User: How can a nanobody grip a patch of greasy side chains mixed with polar groups and arginines? My target is a HigA family addiction module antidote protein from Pseudomonadota.

Target: MVTTAWHQLSATQGTPPGVPPRAPWHPGHFLNRNYLAPMGLSQTNAARLLGVSRRRLHELVRGQRSMTPDTAIRCALVFRSDATFWLALQAAWDNFQAWKLLRSRPGHAPGIR

Starting nanobody: DVQLVESGGGLVQPGGSLRLSCAASGRTDRIISMGWFRQAPGKEREFIGAIFWTNGFTYYAVSEKGRFTISRDNSKNTLYLQMNSLRPEDTAVYYCAAHVAGGRAFSGSIYTYWGQGTLVTVSS

Predicted complex (target, then binder):
């Protein structure tokens, strides 16, 4: 049974700090659009370059798999980017999804991960 | 602040070979990868292949049939394109390009620096 206080709080509050106001790009979509596609890297070659399975990369690029610290470090080494940048993209995505669920399901906590 | 200069173009007969060079200078410490492109008259620029500068990983456009080989010489900051079994349809201006760290996100192209191009003509 969900308390009335939670409904009132969530209904009257704006988007919390750290939650994007609009749907952000999933970090896998960002990787594909800003790195793989412009560089002419196929998913097969990108997987070999990053040292991950083709399936893992494919699922990441489709937004079906999280950008993990392991994958973020691999991207940072290969593309000379900041690993925390990749994790920040994932956190923004996760916060947006969690906020969306909290606003649509009173009293239920979304799965965060 | 990266300068790229291609060389090695010229006239060659069908079936011949040619080696193109691309010398990089300036802030070459920022280079992530370098690639080769070509543009035939009246056609769009076509990706040939690229090499990651720090680890030597090379890859080619899916349309490439194995006649071209990309390599580098780190001591000279020079990229090479070895072209074998040349055909008249390989006639084009060949460009090298560099992707550098800290590039801005705009218009979708990550290759910030381009050479002037070198002409390859394959004809009898």
């Amino acid at each position: 049974m969900v308390t009335t206080a939670w409904h009132q709080l969530s209904a009257t509050q704006g988007t919390p700090p750290g939650v994007p106001p609009r749907a952000p790009w999933h970090p896998g979509h960002f990787l594909n659009r800003n790195y793989l596609a412009p560089m002419g890297l196929s998913q097969t070659n990108a997987a070999r370059l990053l040292g991950v399975s083709r399936r893992r990369l494919h699922e990441l690029v489709r937004g079906q798999r999280s950008m993990t610290p392991d994958t973020a470090i691999r991207c940072a080494l290969v593309f000379r980017s900041d690993a925390t940048f990749w994790l920040a993209l994932q956190a923004a995505w996760d916060n947006f999804q969690a906020w969306k669920l909290l606003r649509s399901r009173p009293g239920h906590a979304p799965g965060i991960r | 602040d990266v300068q790229l200069v291609e060389s090695g173009g010229g006239l060659v007969q069908p079936g011949g070979s040619l080696r193109l060079s691309c010398a990089a200078s300036g802030r070459t410490d920022r280079i992530i990868s370098m690639g080769w492109f070509r543009q035939a008259p009246g056609k769009e620029r076509e990706f040939i292949g690229a090499i990651f500068w720090t680890n030597g990983f090379t890859y080619y456009a899916v349309s490439e049939k194995g006649r071209f080989t990309i390599s580098r010489d780190n001591s000279k900051n020079t990229l090479y394109l070895q072209m074998n079994s040349l055909r008249p349809e390989d006639t084009a201006v060949y460009y090298c390009a560099a992707h550098v760290a800290g590039g801005r996100a705009f218009s979708g192209s990550i290759y910030t620096y381009w050479g002037q191009g070198t002409l390859v003509t394959v004809s009898s």

Reply: It has to cover nonpolar surface while leaving polar groups with partners or water. Every structure and outcome here reflects a computed picture of the interface rather than an experiment. Numbering is sequential along each chain, not by an antibody scheme.

In the binder's CDR2 loop, Phe52 nestles among target Met39, Leu41, Leu49, Val78 and Phe79, with Phe57 and Tyr59 alongside. CDR1 meets target Phe79 and Arg80, while CDR3 reaches Pro38 and Met39.

User: How do N55R and Y59D together affect recognition of the target?

Reply: Predicted recognition suffers. Binder Tyr59 originally hydrogen-bonds to the target's Met39 backbone and lies against Met39, Gly40, Leu41 and Asn45, while binder Asn55 only grazes Leu49. The mutant cannot be placed reliably, and neither replacement can be blamed alone.

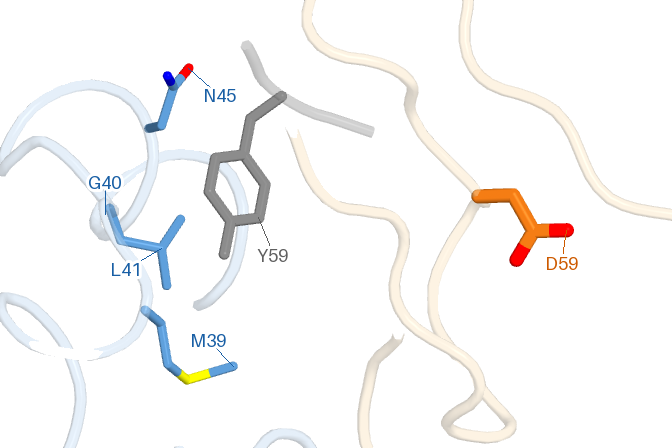
Y59D laid onto the earlier pose, with the old side chain gray, the new one orange, and target Met39, Gly40, Leu41 and Asn45 blue. Dashes in these pictures mark polar contacts in a single prediction; the text counts only contacts that most of the models share.

User: Can I order F52V with F57Y without losing binding?

Reply: No, predicted binding drops. Binder Phe52 fills the hydrophobic patch and Phe57 rests on target Asn45, Arg48 and Leu49, but the mutant has no dependable pose. Valine may leave a gap, or the added hydroxyl may fit poorly.

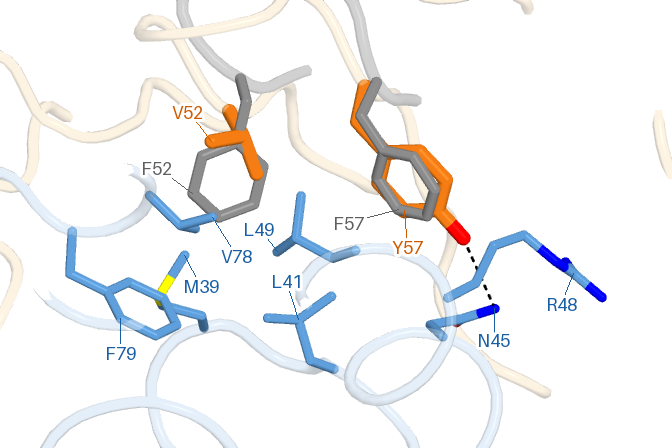
F52V and F57Y among target Met39, Leu41, Asn45, Arg48, Leu49, Val78 and Phe79.

User: What would you expect from Y59A?

Reply: Expect weaker binding. Alanine has neither the ring that covers target Met39 through Leu41 nor a hydroxyl to offer the backbone, which probably explains why no clear binding mode emerges.

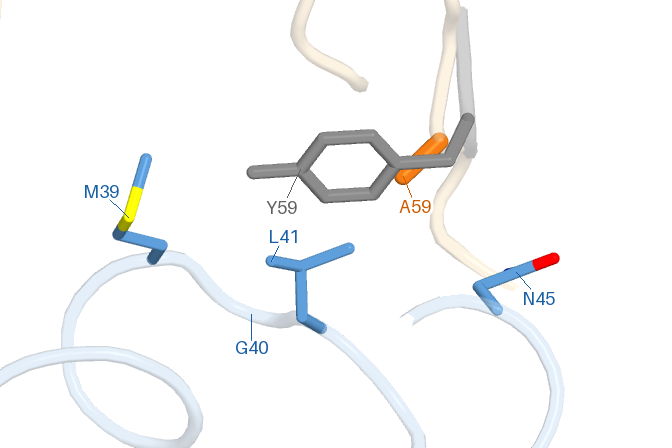
Y59A laid onto the earlier pose, beside target Met39, Gly40, Leu41 and Asn45.

User: What does F57I do to recognition?

Reply: It is predicted to suffer, and the placement becomes uncertain. Isoleucine is still hydrophobic, but its branched shape may not reproduce a flat ring's fit against target Arg48 and Leu49.

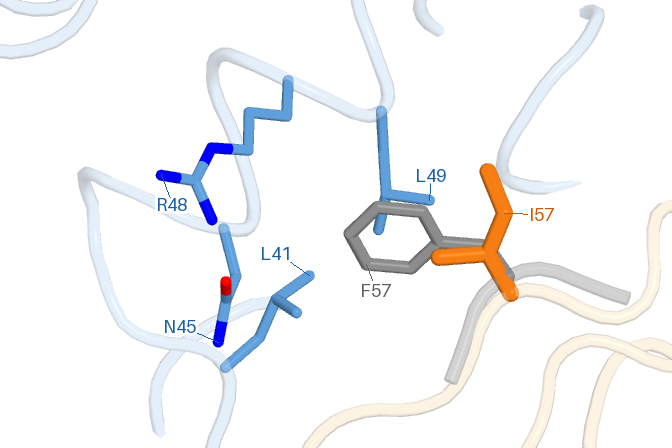
F57I beside target Leu41, Asn45, Arg48 and Leu49.

User: Is Y59T safe to order?

Reply: No, binding is expected to fall, and no trustworthy pose appears. Threonine keeps a hydroxyl, but probably holds it too near the binder's main chain to reach target Met39.

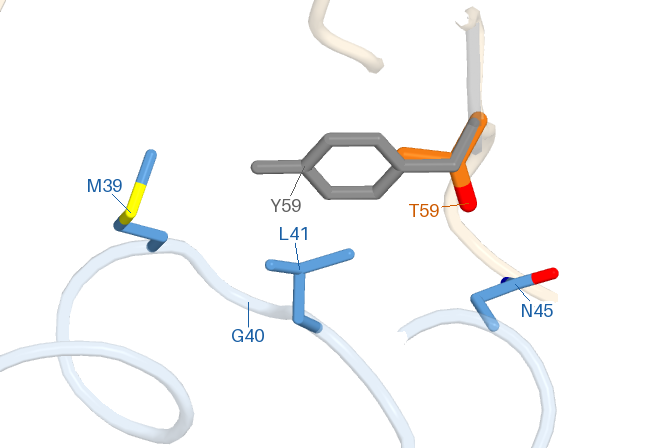
Y59T laid onto the earlier pose, near target Met39, Gly40, Leu41 and Asn45.

User: What if Y59H were tested against the target?

Reply: Expect weaker binding, with the docking unresolved. Histidine is aromatic and can hydrogen-bond, yet it is shorter and more polar than tyrosine, suggesting that reach and coverage matter around target Met39.

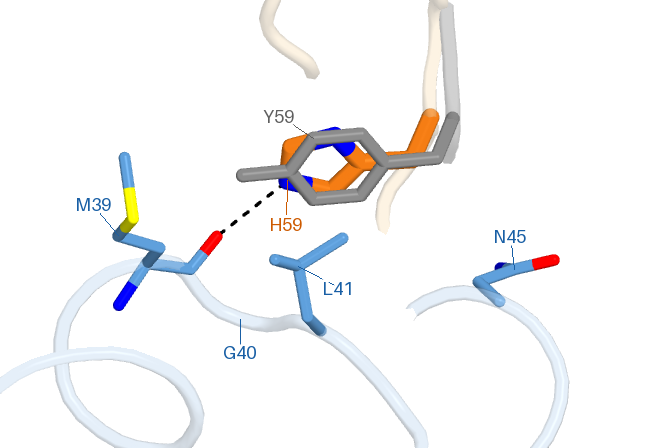
Y59H with target Met39, Gly40, Leu41 and Asn45.

User: Could you explain the effect of D29W on recognition?

Reply: Predicted recognition looks essentially the same. Binder residue 29 keeps its backbone hydrogen bond to target Arg80, a contact that needs no particular side chain. The starting design remains the baseline.

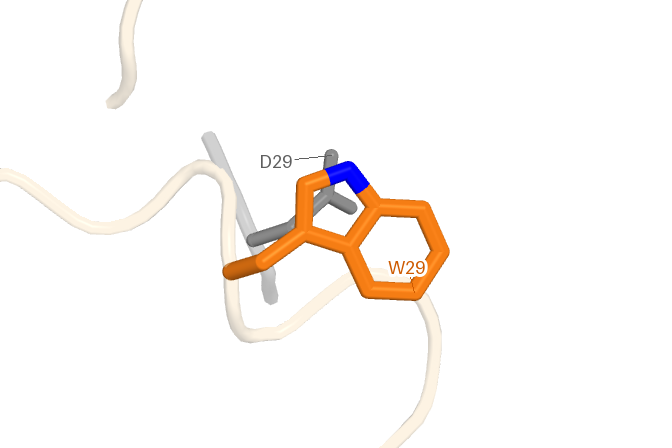
D29W, with no target residue close enough to draw.

User: Can I order N55V plus Y59A without worry?

Reply: No, modelled binding drops, and the mutant finds no convincing pose. Binder Asn55 only brushes target Leu49, whereas Y59A is already unfavorable alone, so losing tyrosine's contacts could be explanation enough.

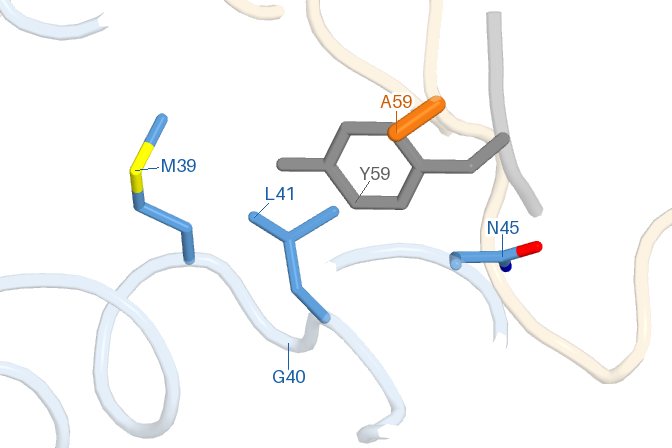
Y59A facing target Met39, Gly40, Leu41 and Asn45.

User: What should I expect from I31V with Y59L?

Reply: Expect weaker binding, without a reliable pose. Binder Ile31 makes a backbone hydrogen bond to target Arg80, which valine could in principle keep, while leucine cannot copy tyrosine's bond to Met39. That points toward Y59L, though the pair does not isolate it.

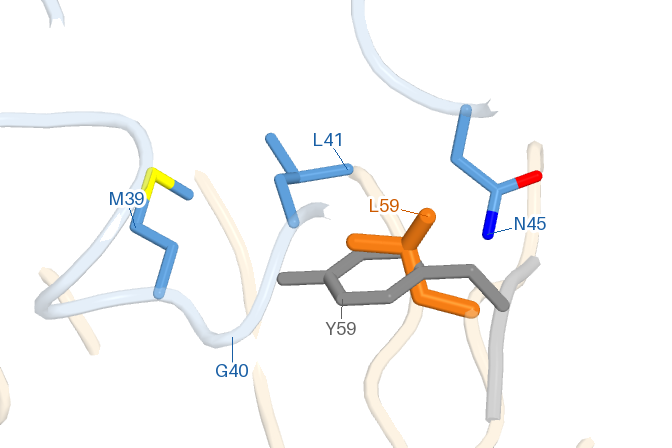
Y59L laid onto the earlier pose, by target Met39, Gly40, Leu41 and Asn45.

User: How does recognition respond to F57A?

Reply: It worsens in the prediction, leaving the binder's position in doubt. A methyl group presumably cannot span target Asn45, Arg48 and Leu49 as the phenyl ring does.

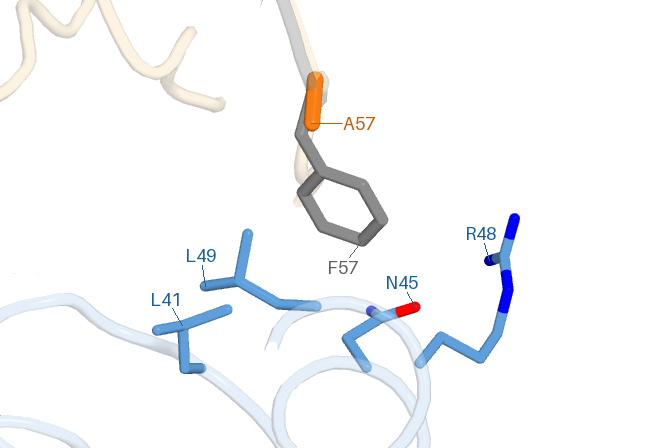
F57A laid onto the earlier pose, near target Leu41, Asn45, Arg48 and Leu49.

User: Could I order T54I with F106P and keep binding?

Reply: Yes, predicted binding improves greatly, and this mutant becomes the baseline. Binder residue 54 trades a glancing touch on target Arg80 for one on Leu77. Residue 106 has no consistent target contact before or after, and binder Asp29 loses its bond to Arg80.

These contacts do not explain the gain. Isoleucine may suit the nonpolar surroundings, or proline may stiffen CDR3, but neither can be credited separately.

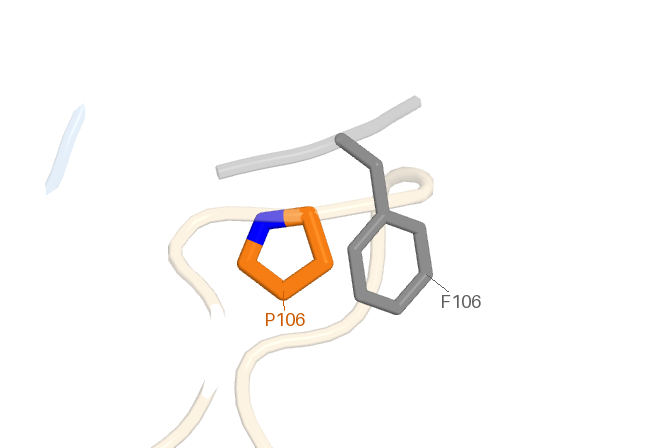
F106P, with no target residue near enough to show.

User: What would you expect if I110W were added?

Reply: Expect weaker binding than the new baseline. Binder Ile110 sits against target Pro38 and Met39, whereas tryptophan keeps only Pro38. Its double ring may be too bulky to settle against the methionine. Binder Asp29 regains its bond to Arg80, apparently without compensating.

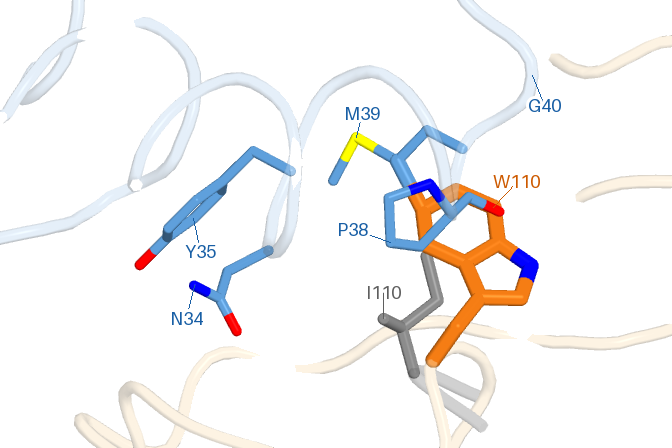
I110W beside target Asn34, Tyr35, Pro38, Met39 and Gly40.

User: How does I110F affect recognition?

Reply: Predicted recognition improves, so this replacement joins the baseline. Binder Phe110 keeps target Met39 and exchanges Pro38 for Tyr35, plausibly because a single ring fits well against both methionine and tyrosine.

Elsewhere, binder Gly108 gains a backbone hydrogen bond to target Tyr35, and framework Phe47 meets target Gly40. The binder's Asp29 recovers its backbone bond to Arg80 as Ile31 loses its own.

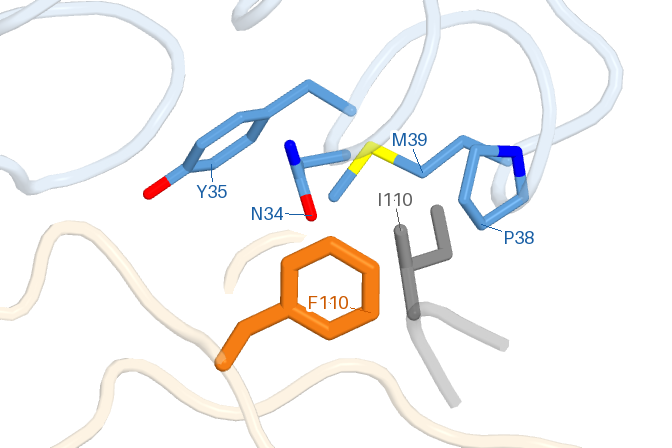
I110F, with the old binder laid onto the new pose, near target Asn34, Tyr35, Pro38 and Met39.

User: Can I order D29E without sacrificing binding?

Reply: No, predicted binding drops sharply. Glutamate keeps the charge and the backbone bond to target Arg80, yet binder His99 loses its packing against Met39, and Gly108 its bond to Tyr35. The local contacts do not reveal why CDR3 is disturbed.

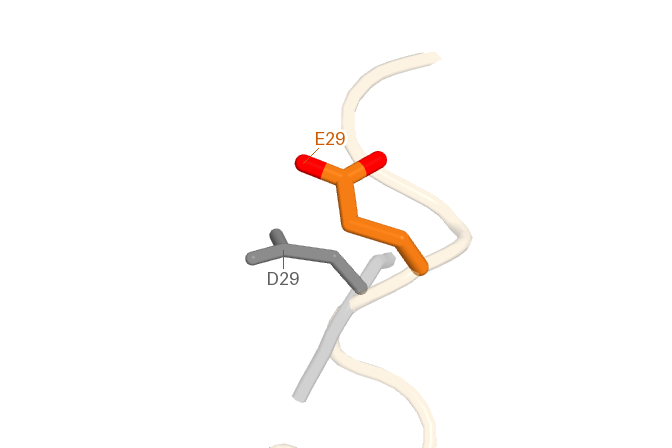
D29E, with no target residue within drawing range.

User: What would I31V and S109K do together?

Reply: Expect much weaker binding. Binder residue 31 skims target Arg80 either way, but Lys109 loses serine's light touch on target Tyr35. The binder also loses Gly108's bond to Tyr35, His99's contact with Met39 and Tyr59's with Asn45. A long, charged lysine might unsettle CDR3, although valine's share is unknown.

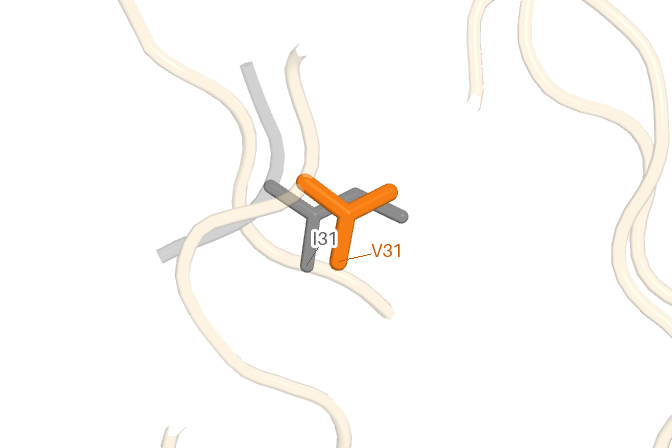
I31V, with no target residue close enough to appear.

User: And what is the effect of I31D on recognition?

Reply: Predicted recognition suffers badly, and no credible pose remains. Binder Ile31 only grazes target Arg80, so direct contact explains little. Aspartate might seem a natural partner for arginine, but swapping a hydrophobic residue for a charge may disrupt CDR1's shape.

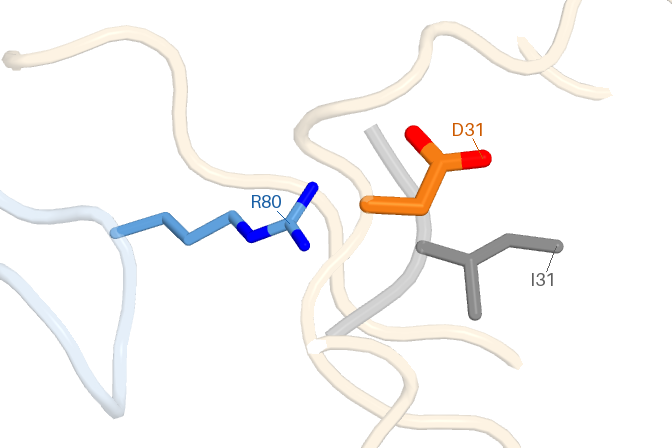
I31D beside target Arg80.

User: Which design comes out best, and what does this target want?

Reply: The best carries T54I, F106P and I110F. Its predicted binding is far better than the starting design's, with moderate confidence in the interface.

Final nanobody: DVQLVESGGGLVQPGGSLRLSCAASGRTDRIISMGWFRQAPGKEREFIGAIFWINGFTYYAVSEKGRFTISRDNSKNTLYLQMNSLRPEDTAVYYCAAHVAGGRAPSGSFYTYWGQGTLVTVSS

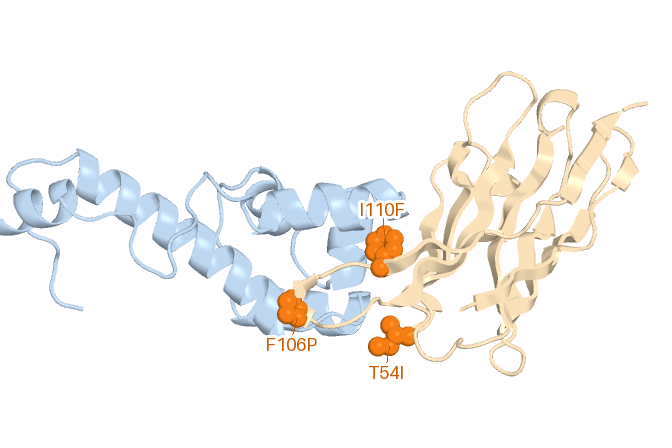
The final complex, with the target pale blue, the binder pale orange, and the T54I, F106P and I110F side chains as orange spheres.

The predictions favor an aromatic CDR2: Phe52 in the target's hydrophobic patch, Phe57 across Asn45, Arg48 and Leu49, and Tyr59 bonding to the Met39 backbone. At binder position 110, they prefer phenylalanine, lying against target Tyr35 and Met39, to isoleucine or tryptophan. They also favor keeping binder Ile54 and Pro106 as a pair, and preserving His99 against Met39, Gly108's backbone bond to Tyr35, and CDR1's approach to Phe79 and Arg80.

They argue against smaller side chains at binder positions 57 and 59, aspartate at 31, and the pairs F52V with F57Y and I31V with S109K. Even the conservative D29E is best avoided in this design, since a replacement can keep its own contact while others are lost.